The target was the flagellar protein FliL from Azospirillum sp. TSO22-1.

Target sequence: MYQRATQQKRIVTMMGARGNFAALPEMELNLGGARSMDLKVTLELKPRASAEVADRYSRRIIDRLYDDIRQHEPEELLGPGSASLVKRSVARAVRTETGQDMVKDVLIEKMLVK

Starting nanobody, numbered sequentially along the chain: QVQLVESGGGLVQPRGSLRLSCAASGFISSISIMSWYRQAPGKEREMVSTILVRFGRSNYSDSVKGRFTISRDNAKNTVYLHMNSLKPEDTAVYYCNAGPNPNSPWGQGTQVTVSS

Computed backbone of the complex, before any changes:
Amino acid sequence: MYQRATQQKRIVTMMGARGNFAALPEMELNLGGARSMDLKVTLELKPRASAEVADRYSRRIIDRLYDDIRQHEPEELLGPGSASLVKRSVARAVRTETGQDMVKDVLIEKMLVK
Amino acid sequence: QVQLVESGGGLVQPRGSLRLSCAASGFISSISIMSWYRQAPGKEREMVSTILVRFGRSNYSDSVKGRFTISRDNAKNTVYLHMNSLKPEDTAVYYCNAGPNPNSPWGQGTQVTVSS
């Protein structure tokens, strides 16, 4: 009980919950075969949105994003438009899991297919 | 492991200016967000300003908008807080912090005192 509450407070503080930004944990997405993708994104949220809400749902958002990305052929993720595809998938995952259209922009810090 | 060192605090007159520095070292490639927080005696630590290190986008708490500016120097791995039009209410220990790692250490803080 106490440890869970302490973790939630620390997470909110570390993520700058009172700012309009929420950084998702870095992800390694298995694309099948020997291919994987390292993905690191930061969300810029709309002015009234709460970064605490995005942080609370971060695991669910990541899980949904993983499922959405795997629906695409690896070639789509290496070609033109791949950044837009990923940004749309991230924004959709956030909206679906939080129930809120809270994302102003998705900023891709790292996107590397290995 | 990331280490953060705050500096630049001091005693300043109202309406004065001060520049705080937060130098990052260690595994800095993991840092996406740098933030300034402050804590006055008897109060909880509060966010002051945040910058996305790679993109340069920034945000401010309402209490400091128009008076404070956050900036970065990528060559020095340093983030600055330029504080102008300082008020006694800005008196606090200022801390920088890096994210998204929830276990990122806090620096020791730097004291800012605004006196009449």

All structures and effects here were computed, not measured, and each outcome came from comparing predicted interfaces.

The first step changed the binder's Leu52 to Phe and Arg57 to Tyr, both in CDR2, and computed binding went down sharply. Leu52 had rested on the target's Phe21 and Thr42, while Arg57 had lain against Phe21 and Leu107 and formed salt bridges with the target's Glu44 and Asp105. The variant could not be placed reliably. Tyrosine cannot keep those bridges and phenylalanine needs more room, so either may have contributed.

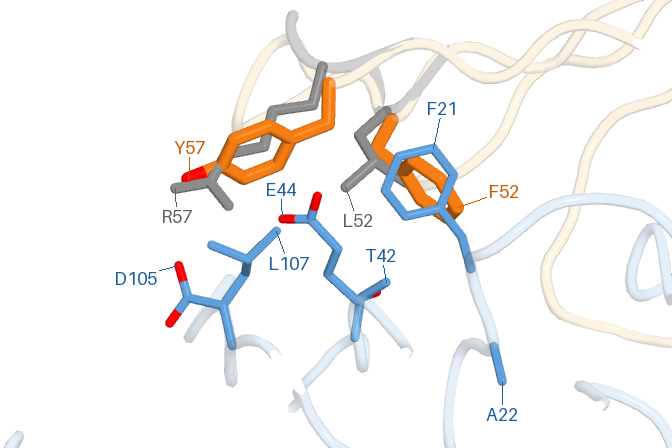
Leu52 to Phe and Arg57 to Tyr near the target's Phe21, Thr42, Glu44 and Asp105, with old side chains gray, new ones orange and target residues blue. Each close-up shows one of several predicted models, with close polar atoms joined by dashes; the text counts only contacts that most of the models share.

Phe55 to Ile in CDR2, with Asn101 to Ile in CDR3, was predicted to impair binding severely. Phe55 had covered the target's Leu107 and Glu109, whereas Asn101 had no lasting partner. The new contacts were uncertain, but losing the broad aromatic ring was a plausible cause.

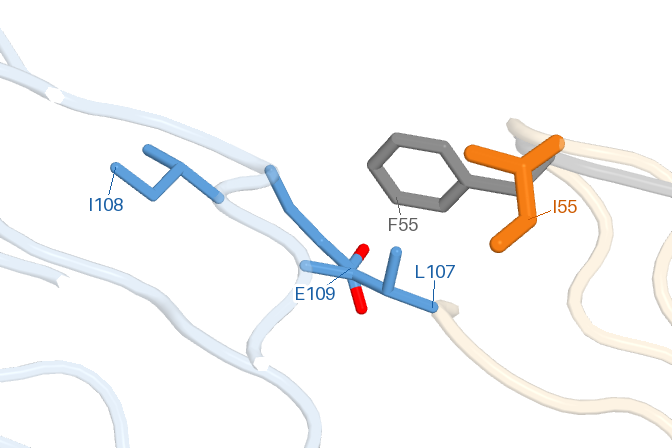
Phe55 to Ile beside the target's Leu107, Ile108 and Glu109.

With Asn97 to Phe and Pro102 to Val in CDR3, computed binding fell steeply. Neither original residue had touched the target consistently and no dependable pose emerged, so the contacts did not explain the loss.

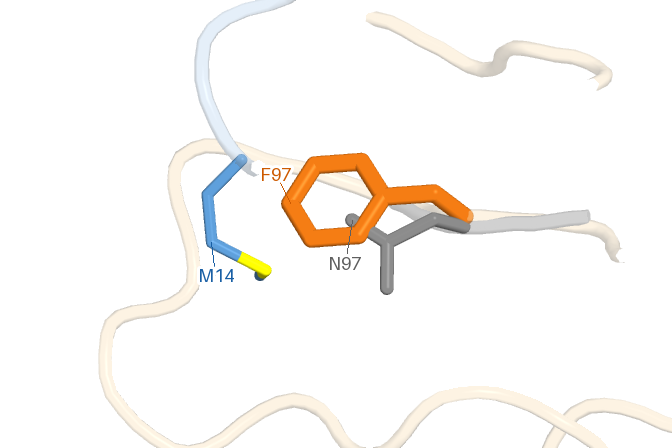
Asn97 to Phe near the target's Met14.

Leu52 to Arg in CDR2 and Ser104 to Asp in CDR3 were together predicted to impair binding greatly. Ser104 had no regular contact, and the variant's placement was unclear. A long, charged arginine probably fitted poorly where leucine had met the target's Phe21 and Thr42.

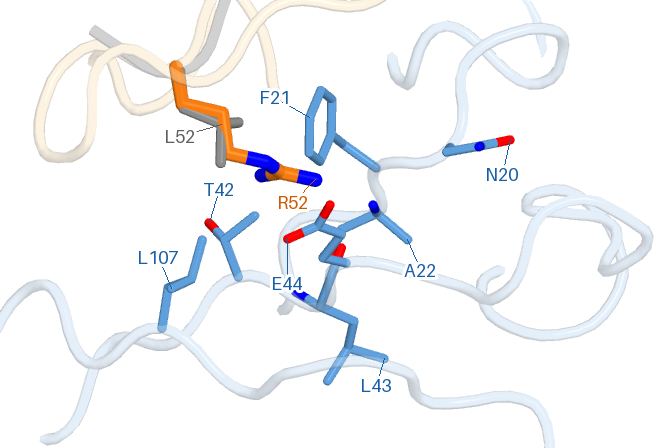
Leu52 to Arg facing the target's Phe21, Thr42 and Leu107.

In CDR1, Ser30 to Arg with Ile31 to Pro lowered computed binding. Ser30 had made a backbone hydrogen bond to the target's Lys40, while Ile31 had no stable partner. Proline restricts the backbone and might have bent the loop, though the model was too uncertain to show this.

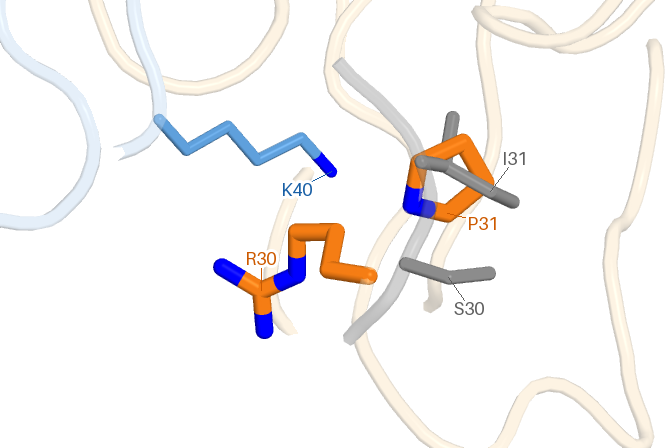
Ser30 to Arg and Ile31 to Pro near the target's Lys40.

On its own, the binder substitution Ile31 to Leu was predicted to impair binding. With no persistent contact before and no trustworthy pose after, the interface offered no explanation. The starting design remained the current lead.

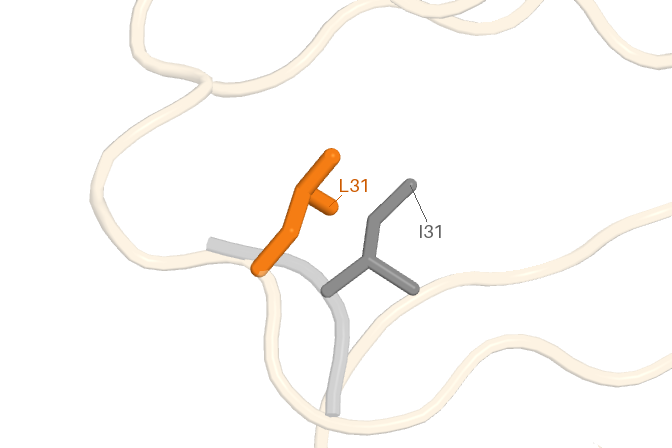
Ile31 to Leu, with no target residue close enough to draw.

Ile33 to Leu in CDR1, with Leu52 to Ala in CDR2, was predicted to improve binding, and the pair entered the current lead. The binder shifted, and residue 33 moved from the target's Ala23 onto Phe21. Ala52 kept its contact with Phe21 but gave up Thr42. A smaller residue 52 may have let the loops settle around the aromatic ring, which would fit the earlier losses with phenylalanine and arginine, although neither substitution was tested alone.

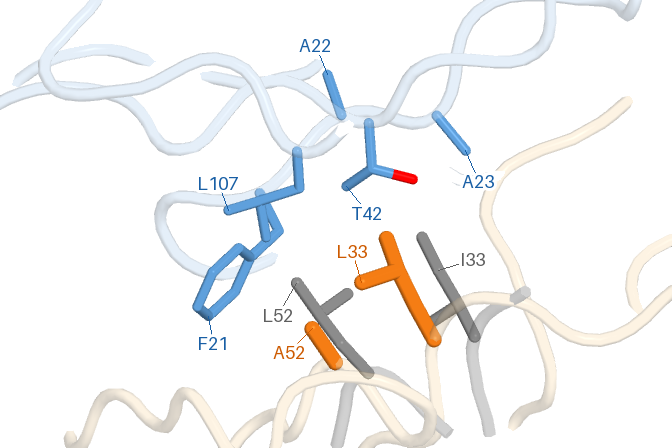
Ile33 to Leu and Leu52 to Ala around the target's Phe21, Ala23 and Thr42.

Computed binding dropped far below that of the new lead after Arg54 to Tyr and Ser58 to Thr in CDR2. Arg54 had formed a salt bridge with the target's Glu109, while Ser58 only grazed Phe21. The variant had no reliable placement, but removal of the charge pair seemed the likelier cause.

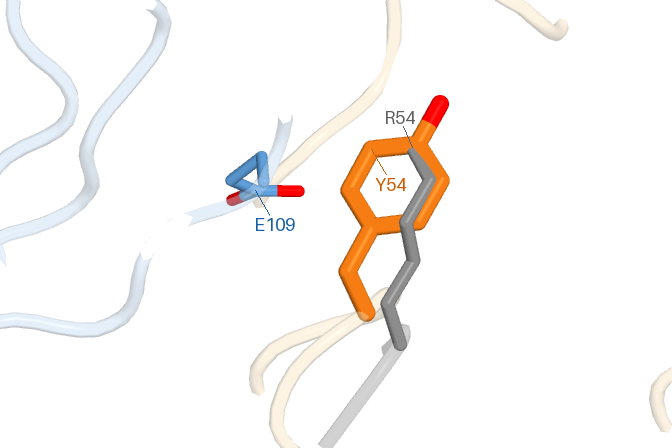
Arg54 to Tyr beside the target's Glu109.

Changing the binder's Leu33 to Asp and Ser58 to Gly was predicted to impair binding heavily. Leu33 had sat against the target's Phe21, which Ser58 merely brushed, and the new arrangement was unresolved. A carboxylate is costly to bury against a nonpolar ring, and glycine may also have loosened CDR2.

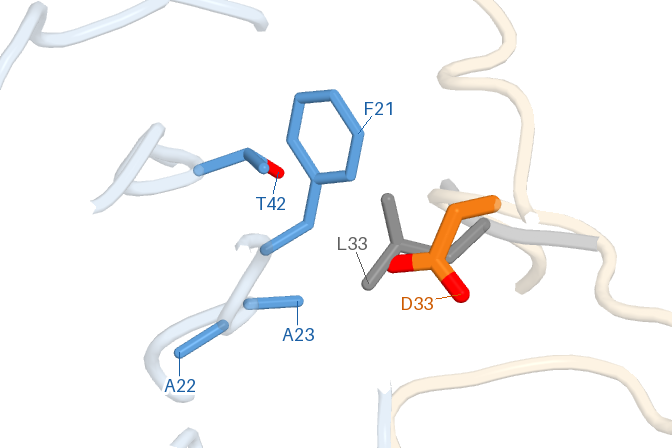
Leu33 to Asp near the target's Phe21, Ala23 and Thr42.

With Pro100 to Gly in CDR3, computed binding went up, and this variant became the current lead. Proline had leaned on the target's Ala23, whereas glycine made a backbone hydrogen bond to Arg18. The binder's framework residues Arg45 and Met47 also gained main-chain hydrogen bonds with the target's Gly16 and Ala17, respectively, and the binder's Pro102 settled on Met15. Removing the rigid proline ring probably helped the binder accommodate this target loop.

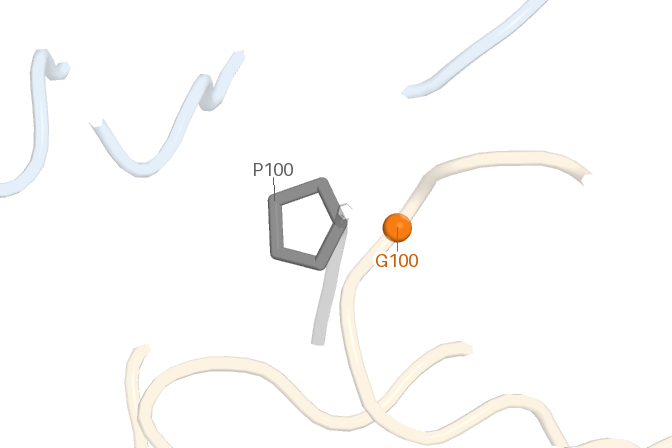
Pro100 to Gly, with the earlier binder overlaid on the new pose.

Ser58 to Thr in CDR2 left computed binding about level and was not kept. Both side chains only skimmed the target's Phe21, and a new hydrogen bond from the binder's Asn59 to the target's Asn20 backbone brought no evident benefit. This tolerance suggested that Arg54 to Tyr had driven the earlier paired loss.

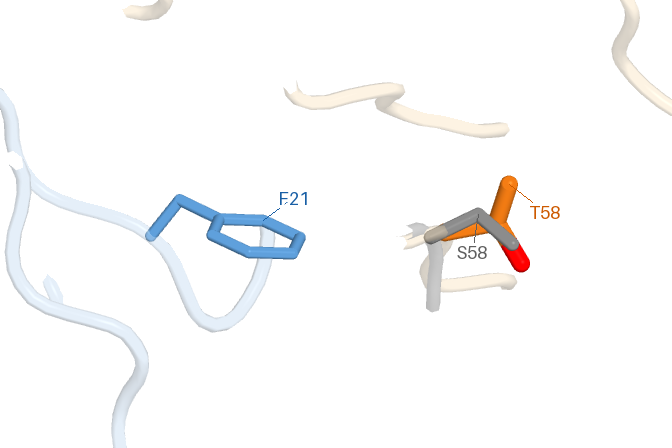
Ser58 to Thr beside the target's Phe21.

Combining Ser58 to Thr with Asn101 to Thr in the binder made no appreciable difference to predicted binding. Thr58 behaved as before, and the Asn59 hydrogen bond returned. Residue 101 added the target's Met15 to its glancing contacts with Arg18 and Asp55, all apparently too light to matter.

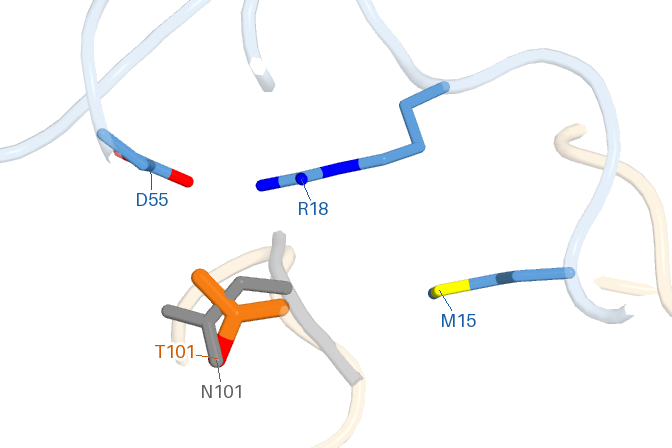
Asn101 to Thr near the target's Met15, Arg18 and Asp55.

After Pro102 to Ser in CDR3, computed binding held steady. Serine gave up proline's contacts with the target's Met15 and Arg18, and the binder moved, losing the main-chain bonds to Gly16 and Ala17 and the contact of its Met47 with Arg18. In possible compensation, the binder's Leu33 and Thr50 came to rest on Arg18, and its Asn97 formed a hydrogen bond with that residue.

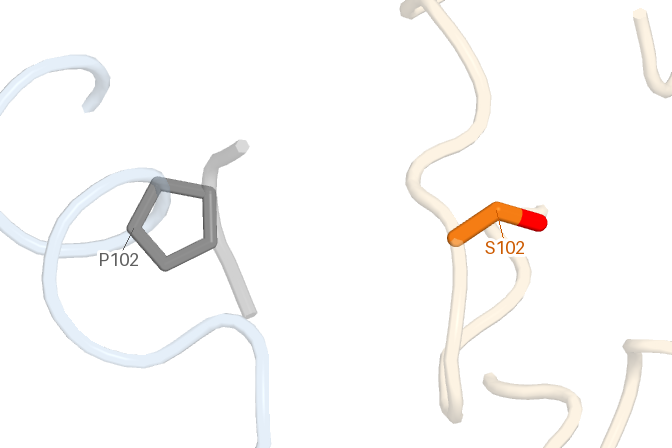
Pro102 to Ser, with the earlier binder overlaid on the new pose.

Asn101 to Thr alone in CDR3 was predicted to leave binding essentially unchanged. Threonine, small and polar like asparagine, again only brushed the target's Met15, Arg18 and Asp55. The current lead stayed as it was.

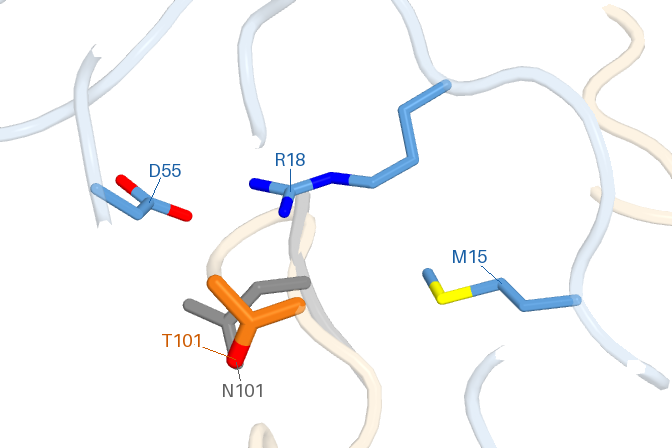
Asn101 to Thr alongside the target's Met15, Arg18 and Asp55.

Thr50 to Ser and Phe55 to Leu in CDR2 sent computed binding down sharply. Thr50 had pressed against the target's Phe21, and Phe55 had spanned Leu107, Ile108 and Glu109. No credible pose was found. Both substitutions trimmed nonpolar surface, and the result echoed the loss with isoleucine at 55, suggesting a need for the ring without isolating it.

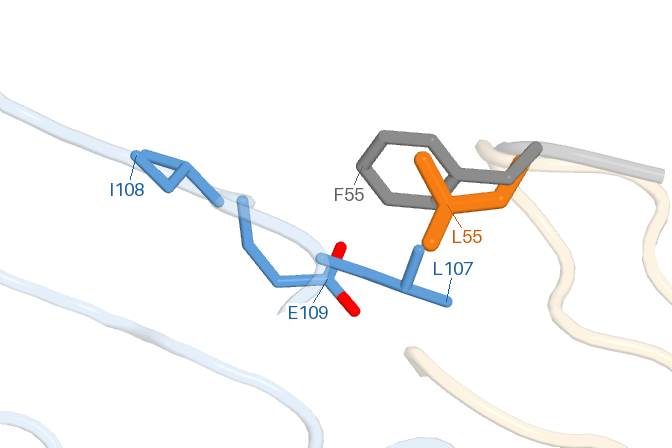
Phe55 to Leu over the target's Leu107, Ile108 and Glu109.

The binder substitutions Leu33 to Val and Arg54 to Tyr were predicted to impair binding strongly. Leu33 had reached the target's Phe21 and Thr42, and Arg54 had paired with Glu109. The new contacts could not be assigned, but tyrosine again removed the charge, and valine may have been too short.

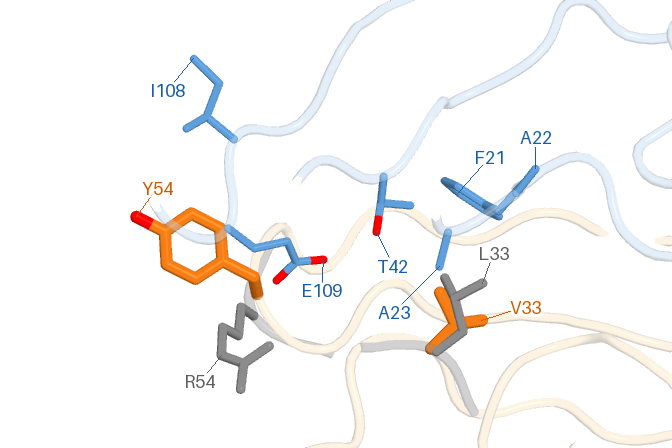
Leu33 to Val and Arg54 to Tyr near the target's Phe21, Thr42 and Glu109.

Computed binding hardly moved when the binder carried both Ser58 to Thr and Pro102 to Ser. Thr58 still grazed the target's Phe21, and Ser102 kept only a faint touch on Met15. The pose shifted, again breaking the framework's bonds to Gly16 and Ala17 and its contact with Arg18. The binder's Asn59 gained contact with the target's Gly19, perhaps offsetting part of the loss.

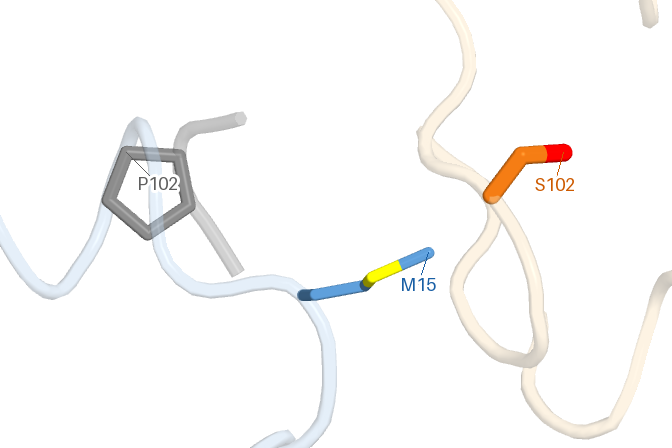
Pro102 to Ser near the target's Met15, with the earlier binder overlaid on the new pose.

Asn101 to Arg in CDR3 was predicted neither to improve nor to impair binding noticeably, and was not kept. Where asparagine had skimmed the target's Arg18 and Asp55, arginine lay against Asp55, formed a salt bridge with it and hydrogen-bonded to the Ala23 backbone. These gains may have been cancelled by the nearby positive charge of Arg18 and the loss of the bond between the binder's Met47 and the target's Ala17.

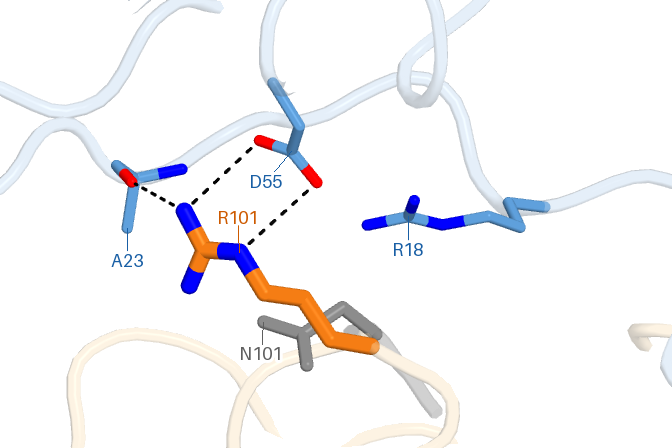
Asn101 to Arg among the target's Arg18, Ala23 and Asp55.

The best design overall carried Ile33 to Leu, Leu52 to Ala and Pro100 to Gly. Its computed binding was far above that of the start, and its interface was modelled with moderate confidence.

Final sequence: QVQLVESGGGLVQPRGSLRLSCAASGFISSISLMSWYRQAPGKEREMVSTIAVRFGRSNYSDSVKGRFTISRDNAKNTVYLHMNSLKPEDTAVYYCNAGGNPNSPWGQGTQVTVSS

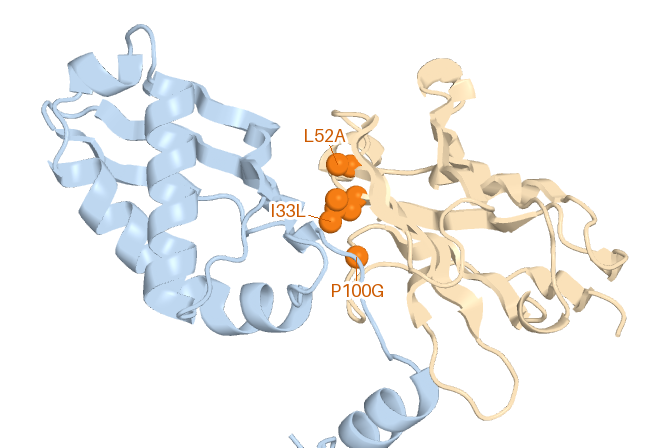
The whole final complex, with the target pale blue, the binder pale orange and side chains that differ from the start as orange spheres.

The predictions favored a binder that surrounded the target's Phe21 with compact, uncharged side chains: leucine at 33, threonine at 50 and alanine at 52. They also favored an aromatic Phe55 across the target's Leu107 to Glu109, and positive charges facing its acidic strand residues, with Arg54 on Glu109 and Arg57 on Glu44 and Asp105. Glycine was preferred to proline at binder position 100, with CDR3 and the framework engaging the target's Met14 to Gly19. Binder positions 58, 101 and 102 tolerated some polar replacements without gain.

Substitutions to avoid were bulk or charge at 52, aspartate or valine at 33, loss of the arginine at 54 or 57, loss of the ring at 55, and replacement of Ile31. Most of these warnings came from paired substitutions, so each residue's share remained an inference.